# Editing a minibinder against a HicB family antitoxin

The target was a type II toxin-antitoxin system HicB family antitoxin from Pasteurellaceae.

Target sequence: MRYYPLKVWQEDNVYLAILADEDNWFGITQADSLEQLAEMADDLLITAVEMKFEFNQPIPDPTEINENQPFARMSTLITAKVLLHNEMIKQRITKAELARKMDLKPQEVQRLLKPRCNTKIDTLSHAFQVLGKRLNLNLE

Starting binder sequence: NNNMTPAYRKGLIAYLQGHVERAERAYEKYKDDEEVVKLAEAVIETANYIKEAVKNGATEDDIKDDERELFMYVSELREKIQ

Structure prediction before any mutation:
């Protein structure tokens, strides 16, 4: 799981949020309450990830989160897909090449690299393995 | 969200002005780099266009293609100066 810091402010009766690392993220969201804003900010982050996937841009690492600073949440599944996406960019591996290496149909690899699609952890492990990488899990 | 309340418009305009100001700083810092200058100008022009549209009552649907274009220019500019 990853946490991305937010900037939050208020205009009249509306809360606004952006991802705090403004150089590396694009987009703004709003909500009528802080509770709704937390959900909208999580969605803003994943929507921004989808845009970067579409344009083959790397997903930046989270910056430091200060005490009491609000943040958006990236699930463990989406974090693994982000790591896979970034590794493919680093190695210059296309989705078609990944599909061949994994012996999967192209459609299956397309779903693997959609943040909002469910994916089995063993499929992700296999994807990293064919790229010469090992997916390790730790509990903290 | 298609609900462009006055409060949201104000926040969106300020957000877009932030992009203009960052691009203006890149323009000055990298003024001898033709590619950076062209990208900075594209960011400034696109962000200011959206700002004026929002001031004049544009909906989110009216500006979403321009926002996507702004995303591209901001991303390309960032890539060139990192």

All structures and outcomes below came from computation, and none was measured experimentally.

## 1. Y15F/R22I

I'd call Y15F/R22I neutral for predicted binding, so the starting design remained the incumbent. In binder helix 1, F15 kept the ring contacts with target I18, G27 and I28 but lost the hydrogen bond to the G27 backbone. I22 gave up the salt bridge to target E22. Extra nonpolar contact around target F26 may have compensated.

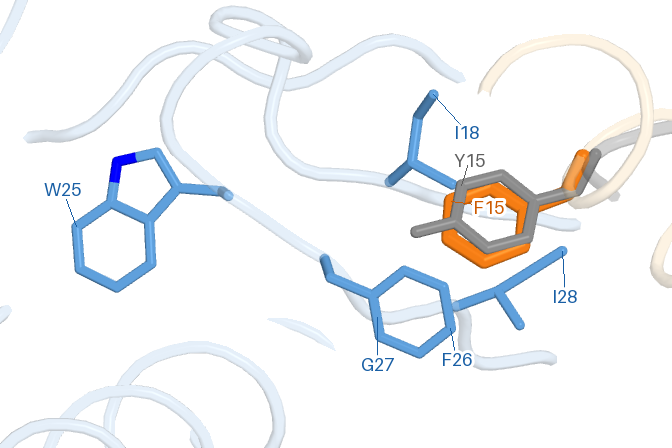
Y15F beside target I18, F26, G27 and I28, with the old side chain gray, the new one orange and target residues blue. Only one of the repeated predictions is pictured each time, with dashes for its possible hydrogen bonds; the text counts only contacts that most of the models share.

## 2. Y8D/L12R

Y8D/L12R greatly weakened predicted affinity. In helix 1, Y8 had rested against target L16, I28 and Q30, whereas D8 reached only Q30. R12 came against target I28. Losing the ring and bringing charges to this largely nonpolar patch were both plausible costs.

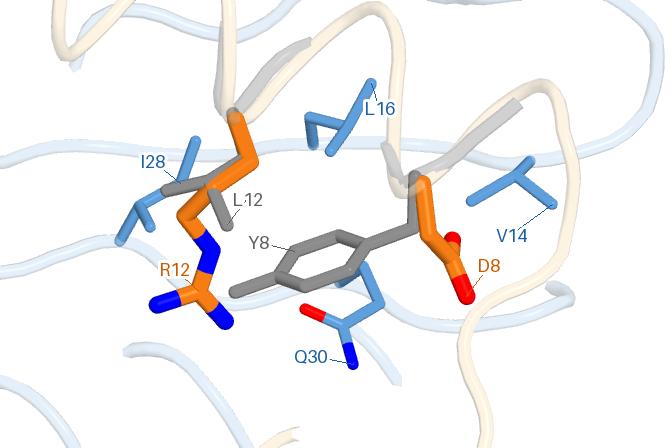
Y8D/L12R with target V14, L16, I28 and Q30.

## 3. F71I/R78Y

Against the incumbent, the computed binding outcome for F71I/R78Y was a wash. In helix 3, I71 lost target Q57 but still met F26, M51 and F55, while Y78 lay against target D23 as arginine had. A branched hydrophobic residue at 71 apparently sufficed in this pairing.

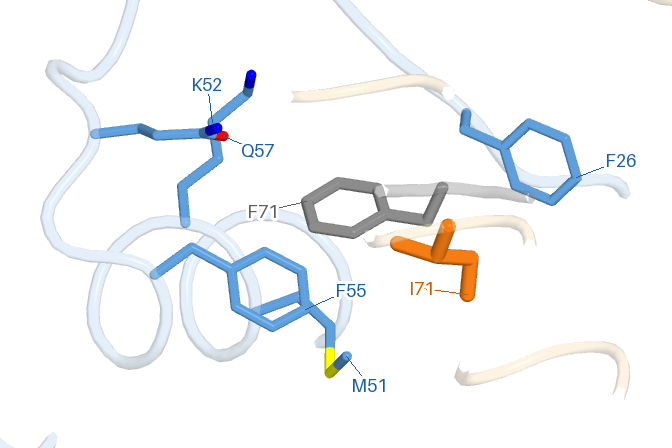
F71I with target F26, M51, F55 and Q57.

## 4. T5A/L70Y

Taken together, T5A/L70Y appeared to disfavor modelled binding. Loop residue 5 lost a faint contact with target V14, and Y70 in helix 3 met target F26 just as leucine had. These small contact changes did not explain the loss.

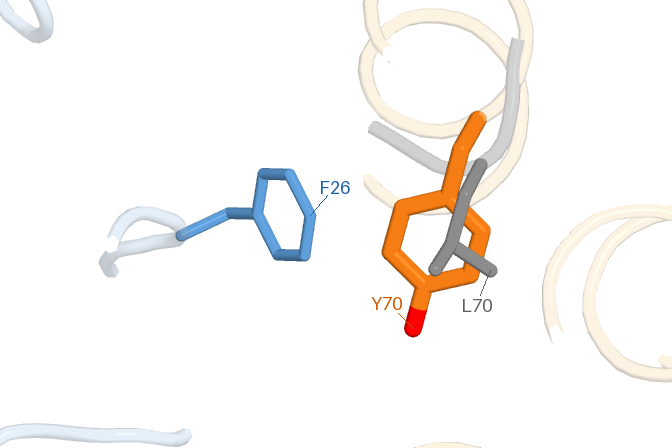
L70Y beside target F26.

## 5. A7L/M72L

Predicted engagement of the target by the A7L/M72L variant waned sharply. Position 7 in helix 1 kept target V14 but exchanged E11 for D12, while L72 in helix 3 preserved the contact with target F55. The bulkier L7 may have disturbed a close fit, though neither edit was tested alone.

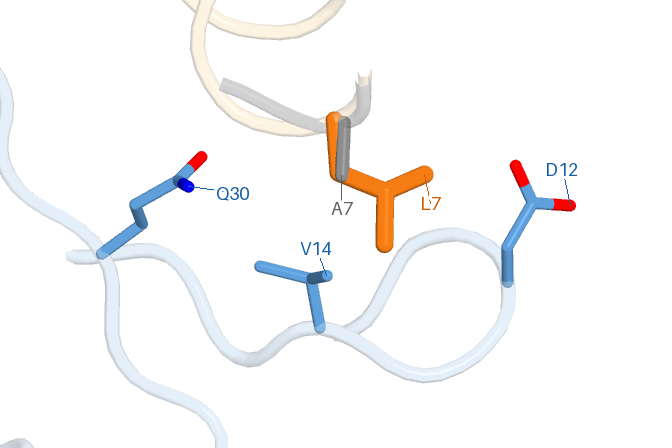
A7L near target D12, V14 and Q30, with the old binder laid onto the new pose.

## 6. G11M/E67K

I'd call G11M/E67K a draw for predicted binding. Where glycine had only skimmed the target, M11 reached from helix 1 to target W9, E11 and L16. Position 67 grazed target F26 with either charge. Added contact did not guarantee a better design.

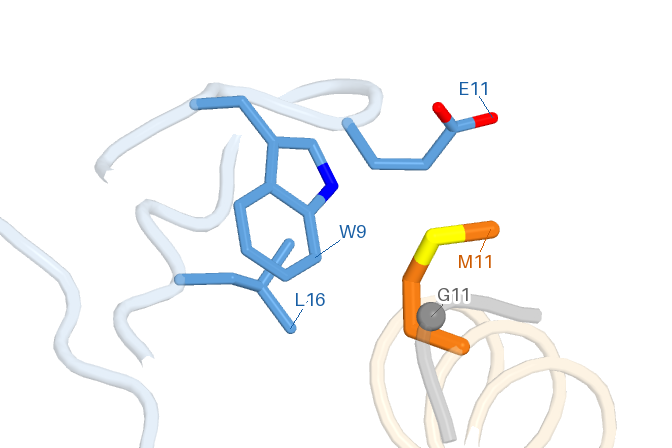
G11M with target W9, E11 and L16.

## 7. N3E/T5F

N3E/T5F lowered predicted affinity. The binder's opening loop lost the backbone hydrogen bond from N3 to target Q30, and F5 only brushed Q30. The edits may have shifted the loop without finding the new ring a surface to cover.

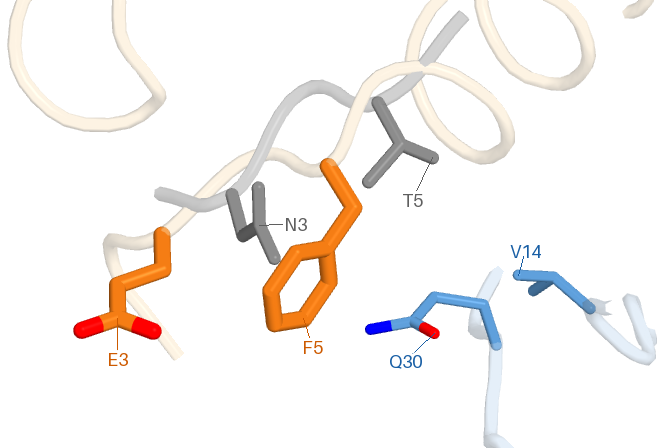
N3E/T5F near target V14 and Q30.

## 8. Y8Q/L12E

Relative to the incumbent, the computed binding outcome for Y8Q/L12E was a large loss. Q8 kept target Q30 but lost L16 and I28, and E12 remained at the fringe of target I28. Neutral glutamine lost the same contacts as aspartate had, suggesting that the missing ring mattered beyond any charge at position 8.

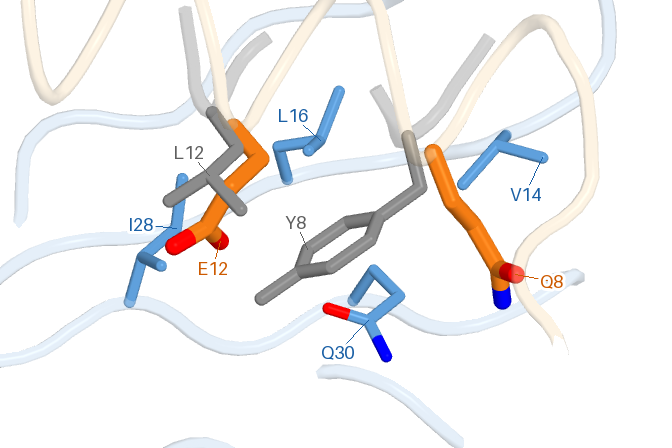
Y8Q/L12E with target V14, L16, I28 and Q30.

## 9. H19G/F71W

As a pair, H19G/F71W appeared to hurt modelled binding. G19 gave up histidine's contact with target F26, while W71 retained target F26, M51 and F55 but lost Q57. The larger ring found no new partner, and glycine may also have destabilized helix 1.

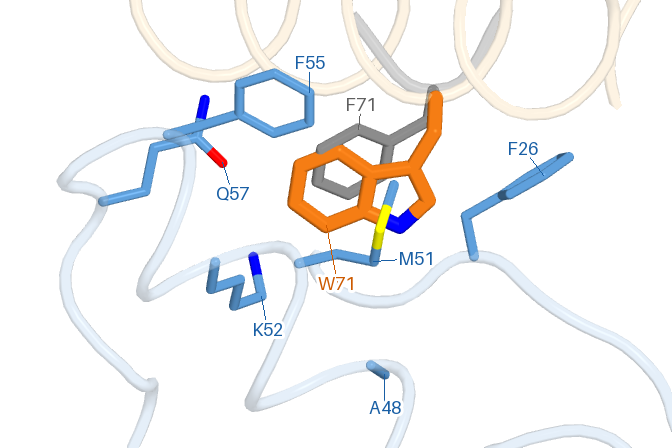
F71W with target F26, M51, F55 and Q57.

## 10. L70R/R78K

Predicted engagement by the L70R/R78K variant fell steeply. R70 no longer held against target F26, and K78 left target D23 to hydrogen-bond with N24. Placing a charge beside the target's aromatic ring was a plausible cost, although the change at 78 could have contributed.

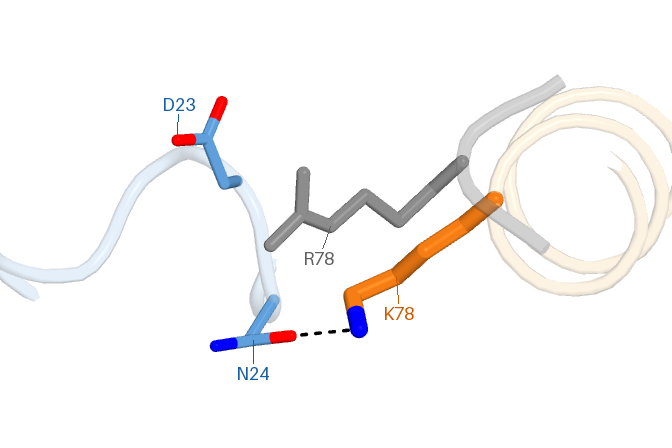
R78K beside target D23 and N24.

## 11. N3H/H19R

I'd call N3H/H19R neutral for predicted binding. H3 preserved the backbone hydrogen bond to target Q30. R19 stayed against target F26 and added hydrogen bonds to the backbone of target E22 and W25. Meanwhile, binder R22 switched its salt bridge from target E22 to D23, and binder R68 left target F55, perhaps offsetting the additions.

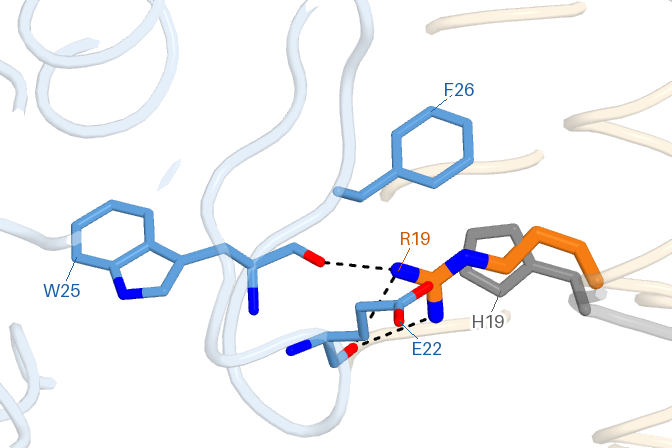
H19R with target E22, W25 and F26.

## 12. K10R/E76F

K10R/E76F improved predicted affinity, and both edits were carried forward in a new incumbent. In helix 1, K10 had paired with target E11, whereas R10 formed salt bridges with both E11 and D12, as its broad guanidinium group allows. In helix 3, F76 settled against target Q57, where glutamate had made no lasting contact. Either edit could have supplied the gain, which came despite binder S75 losing its hydrogen bond to target Q57.

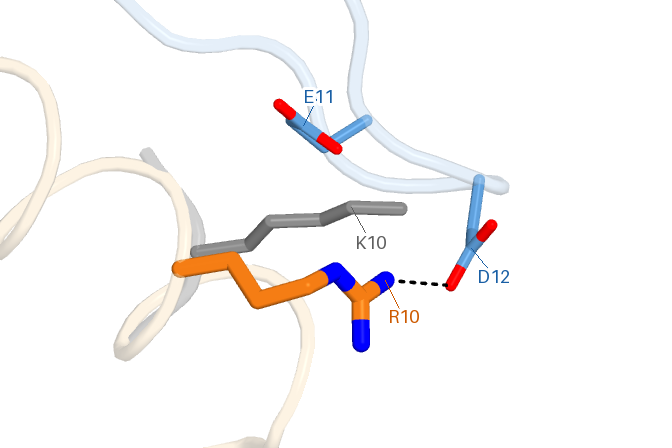
K10R beside target E11 and D12.

## 13. T5I/F71M

Against the new incumbent, the computed binding outcome for T5I/F71M was a loss. I5 leaned on target V14, but binder N3 lost its backbone bond to target Q30. M71 kept target F26, M51 and F55 while losing A48 and K52. A disturbed loop or a less complete fit at 71 could have been responsible.

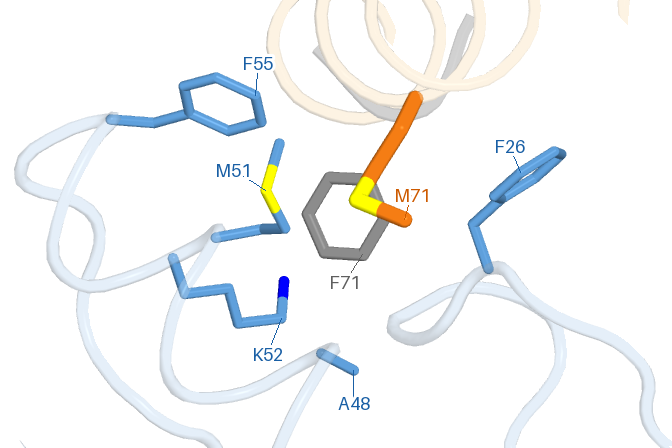
F71M with target F26, A48, M51, K52 and F55.

## 14. N1Q/S75H

Taken together, N1Q/S75H appeared to disfavor modelled binding. Q1 lost faint contacts with target Q30 and M40. In helix 3, H75 left target Q57, met W25, and hydrogen-bonded to K52 and the N24 backbone. Binder R78 lost its own bond to target N24, so the larger residue may have displaced a useful neighbor.

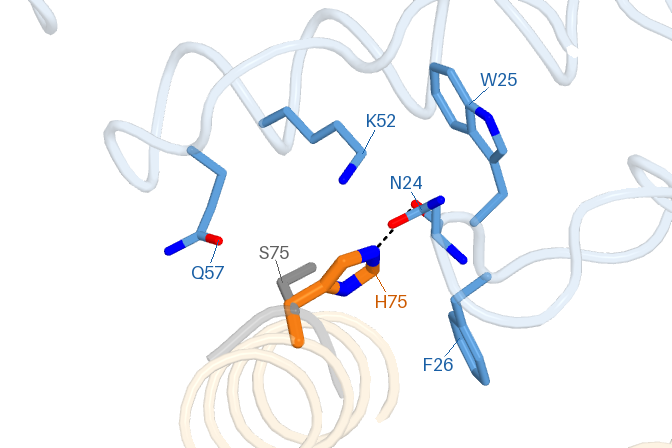
S75H with target N24, W25, K52 and Q57.

## 15. Y8F/L12F

Predicted engagement by the Y8F/L12F variant persisted essentially unchanged. F8 retained target L16, I28 and Q30, and F12 made fuller contact with target I28. Set beside the aspartate and glutamine variants, this suggested that the ring at 8 mattered more than its hydroxyl.

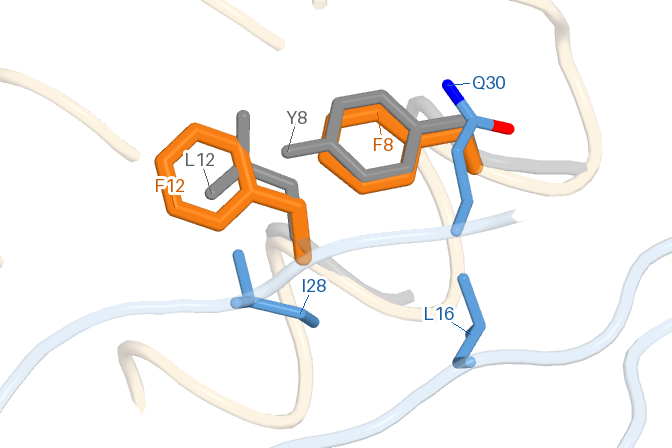
Y8F/L12F with target L16, I28 and Q30.

## 16. R22K/L70Y

I'd call R22K/L70Y even for predicted binding. K22 maintained the salt bridge to target D23, while Y70 lost steady contact with target F26. New hydrogen bonds from binder T5 and Y8 may have compensated. Since L70Y had earlier been part of a loss, its effect seemed either small or dependent on context.

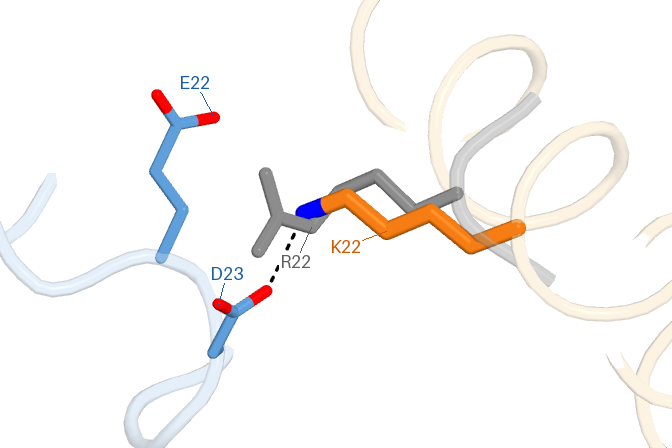
R22K beside target E22 and D23.

## 17. R10Y/L12H

R10Y/L12H greatly reduced predicted affinity. Y10 touched target E11 but could not replace the salt bridges to E11 and D12, while H12 lay against target I28. Removing the positive charge from this acidic patch was the likeliest cost.

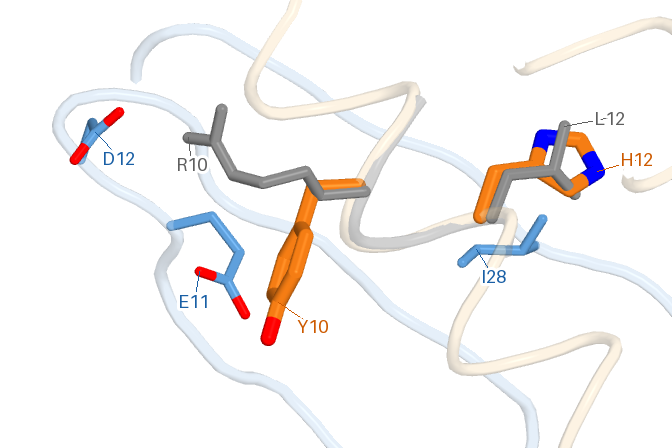
R10Y/L12H with target E11, D12 and I28.

## 18. Y8N/R10A

Compared with the incumbent, the computed binding outcome for Y8N/R10A was a loss. N8 lost target L16 and I28, and A10 gave up the salt bridges to target E11 and D12. New bonds from binder R78 to the target backbone may have softened the setback.

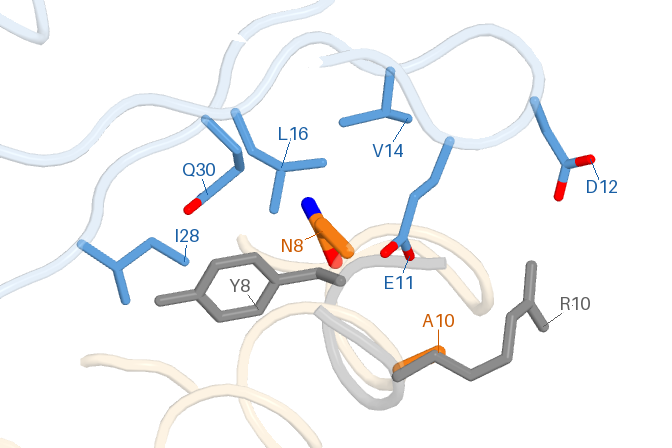
Y8N/R10A with target E11, D12, L16, I28 and Q30.

## 19. Y15H/E24K

Together, Y15H/E24K appeared to favor modelled binding strongly, and this variant became the incumbent. H15 lost target I28 but kept I18, F26 and the G27 backbone hydrogen bond, and added a hydrogen bond to target E22. Its compact polar ring seemed suited to this boundary between nonpolar and acidic surfaces. Binder T5 and Y8 also gained hydrogen bonds, to target Q30 and the I28 backbone respectively. Binder K24 made no lasting contact, but its charge could have helped at a distance, so the credit could not be divided.

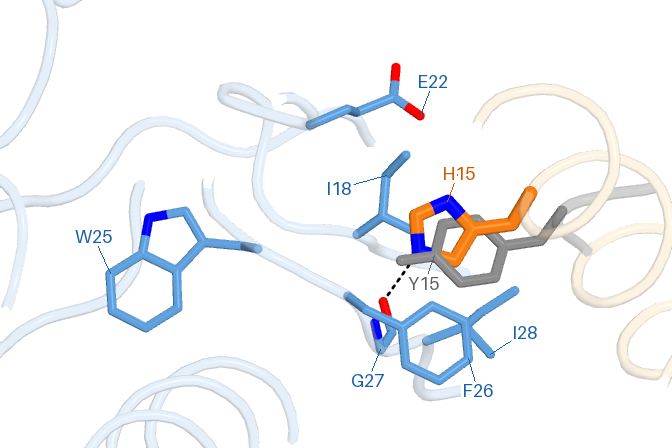
Y15H with target I18, E22, F26, G27 and I28.

## The final design and what the target wants

The best design carried K10R/Y15H/E24K/E76F. It was predicted to bind far better than the start, with a confidently modelled interface.

Final binder sequence: NNNMTPAYRRGLIAHLQGHVERAKRAYEKYKDDEEVVKLAEAVIETANYIKEAVKNGATEDDIKDDERELFMYVSFLREKIQ

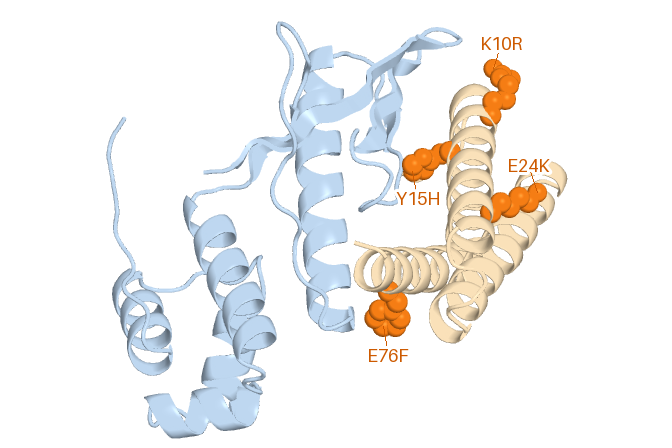
The final complex, with the target pale blue, the binder pale orange and side chains that differ from the start as orange spheres.

Because edits came in pairs, preferences at single positions remained inferences. On binder helix 1, the predictions favored an aromatic ring at 8 over target L16 and I28, a positive residue at 10 facing target E11 and D12, and histidine at 15 linking target E22 and G27. They also favored a small residue at 7 and an opening loop that kept its backbone bond to target Q30.

On helix 3, they favored a hydrophobic residue at 71 against target F26, M51 and F55, with phenylalanine or isoleucine faring best. Leucine at 70, serine at 75 and phenylalanine at 76 completed that face in the best design.

The predictions argued against small polar or acidic residues at binder position 8, an uncharged residue at 10, glycine at 19, arginine at 70, and extra bulk at 7 or 75.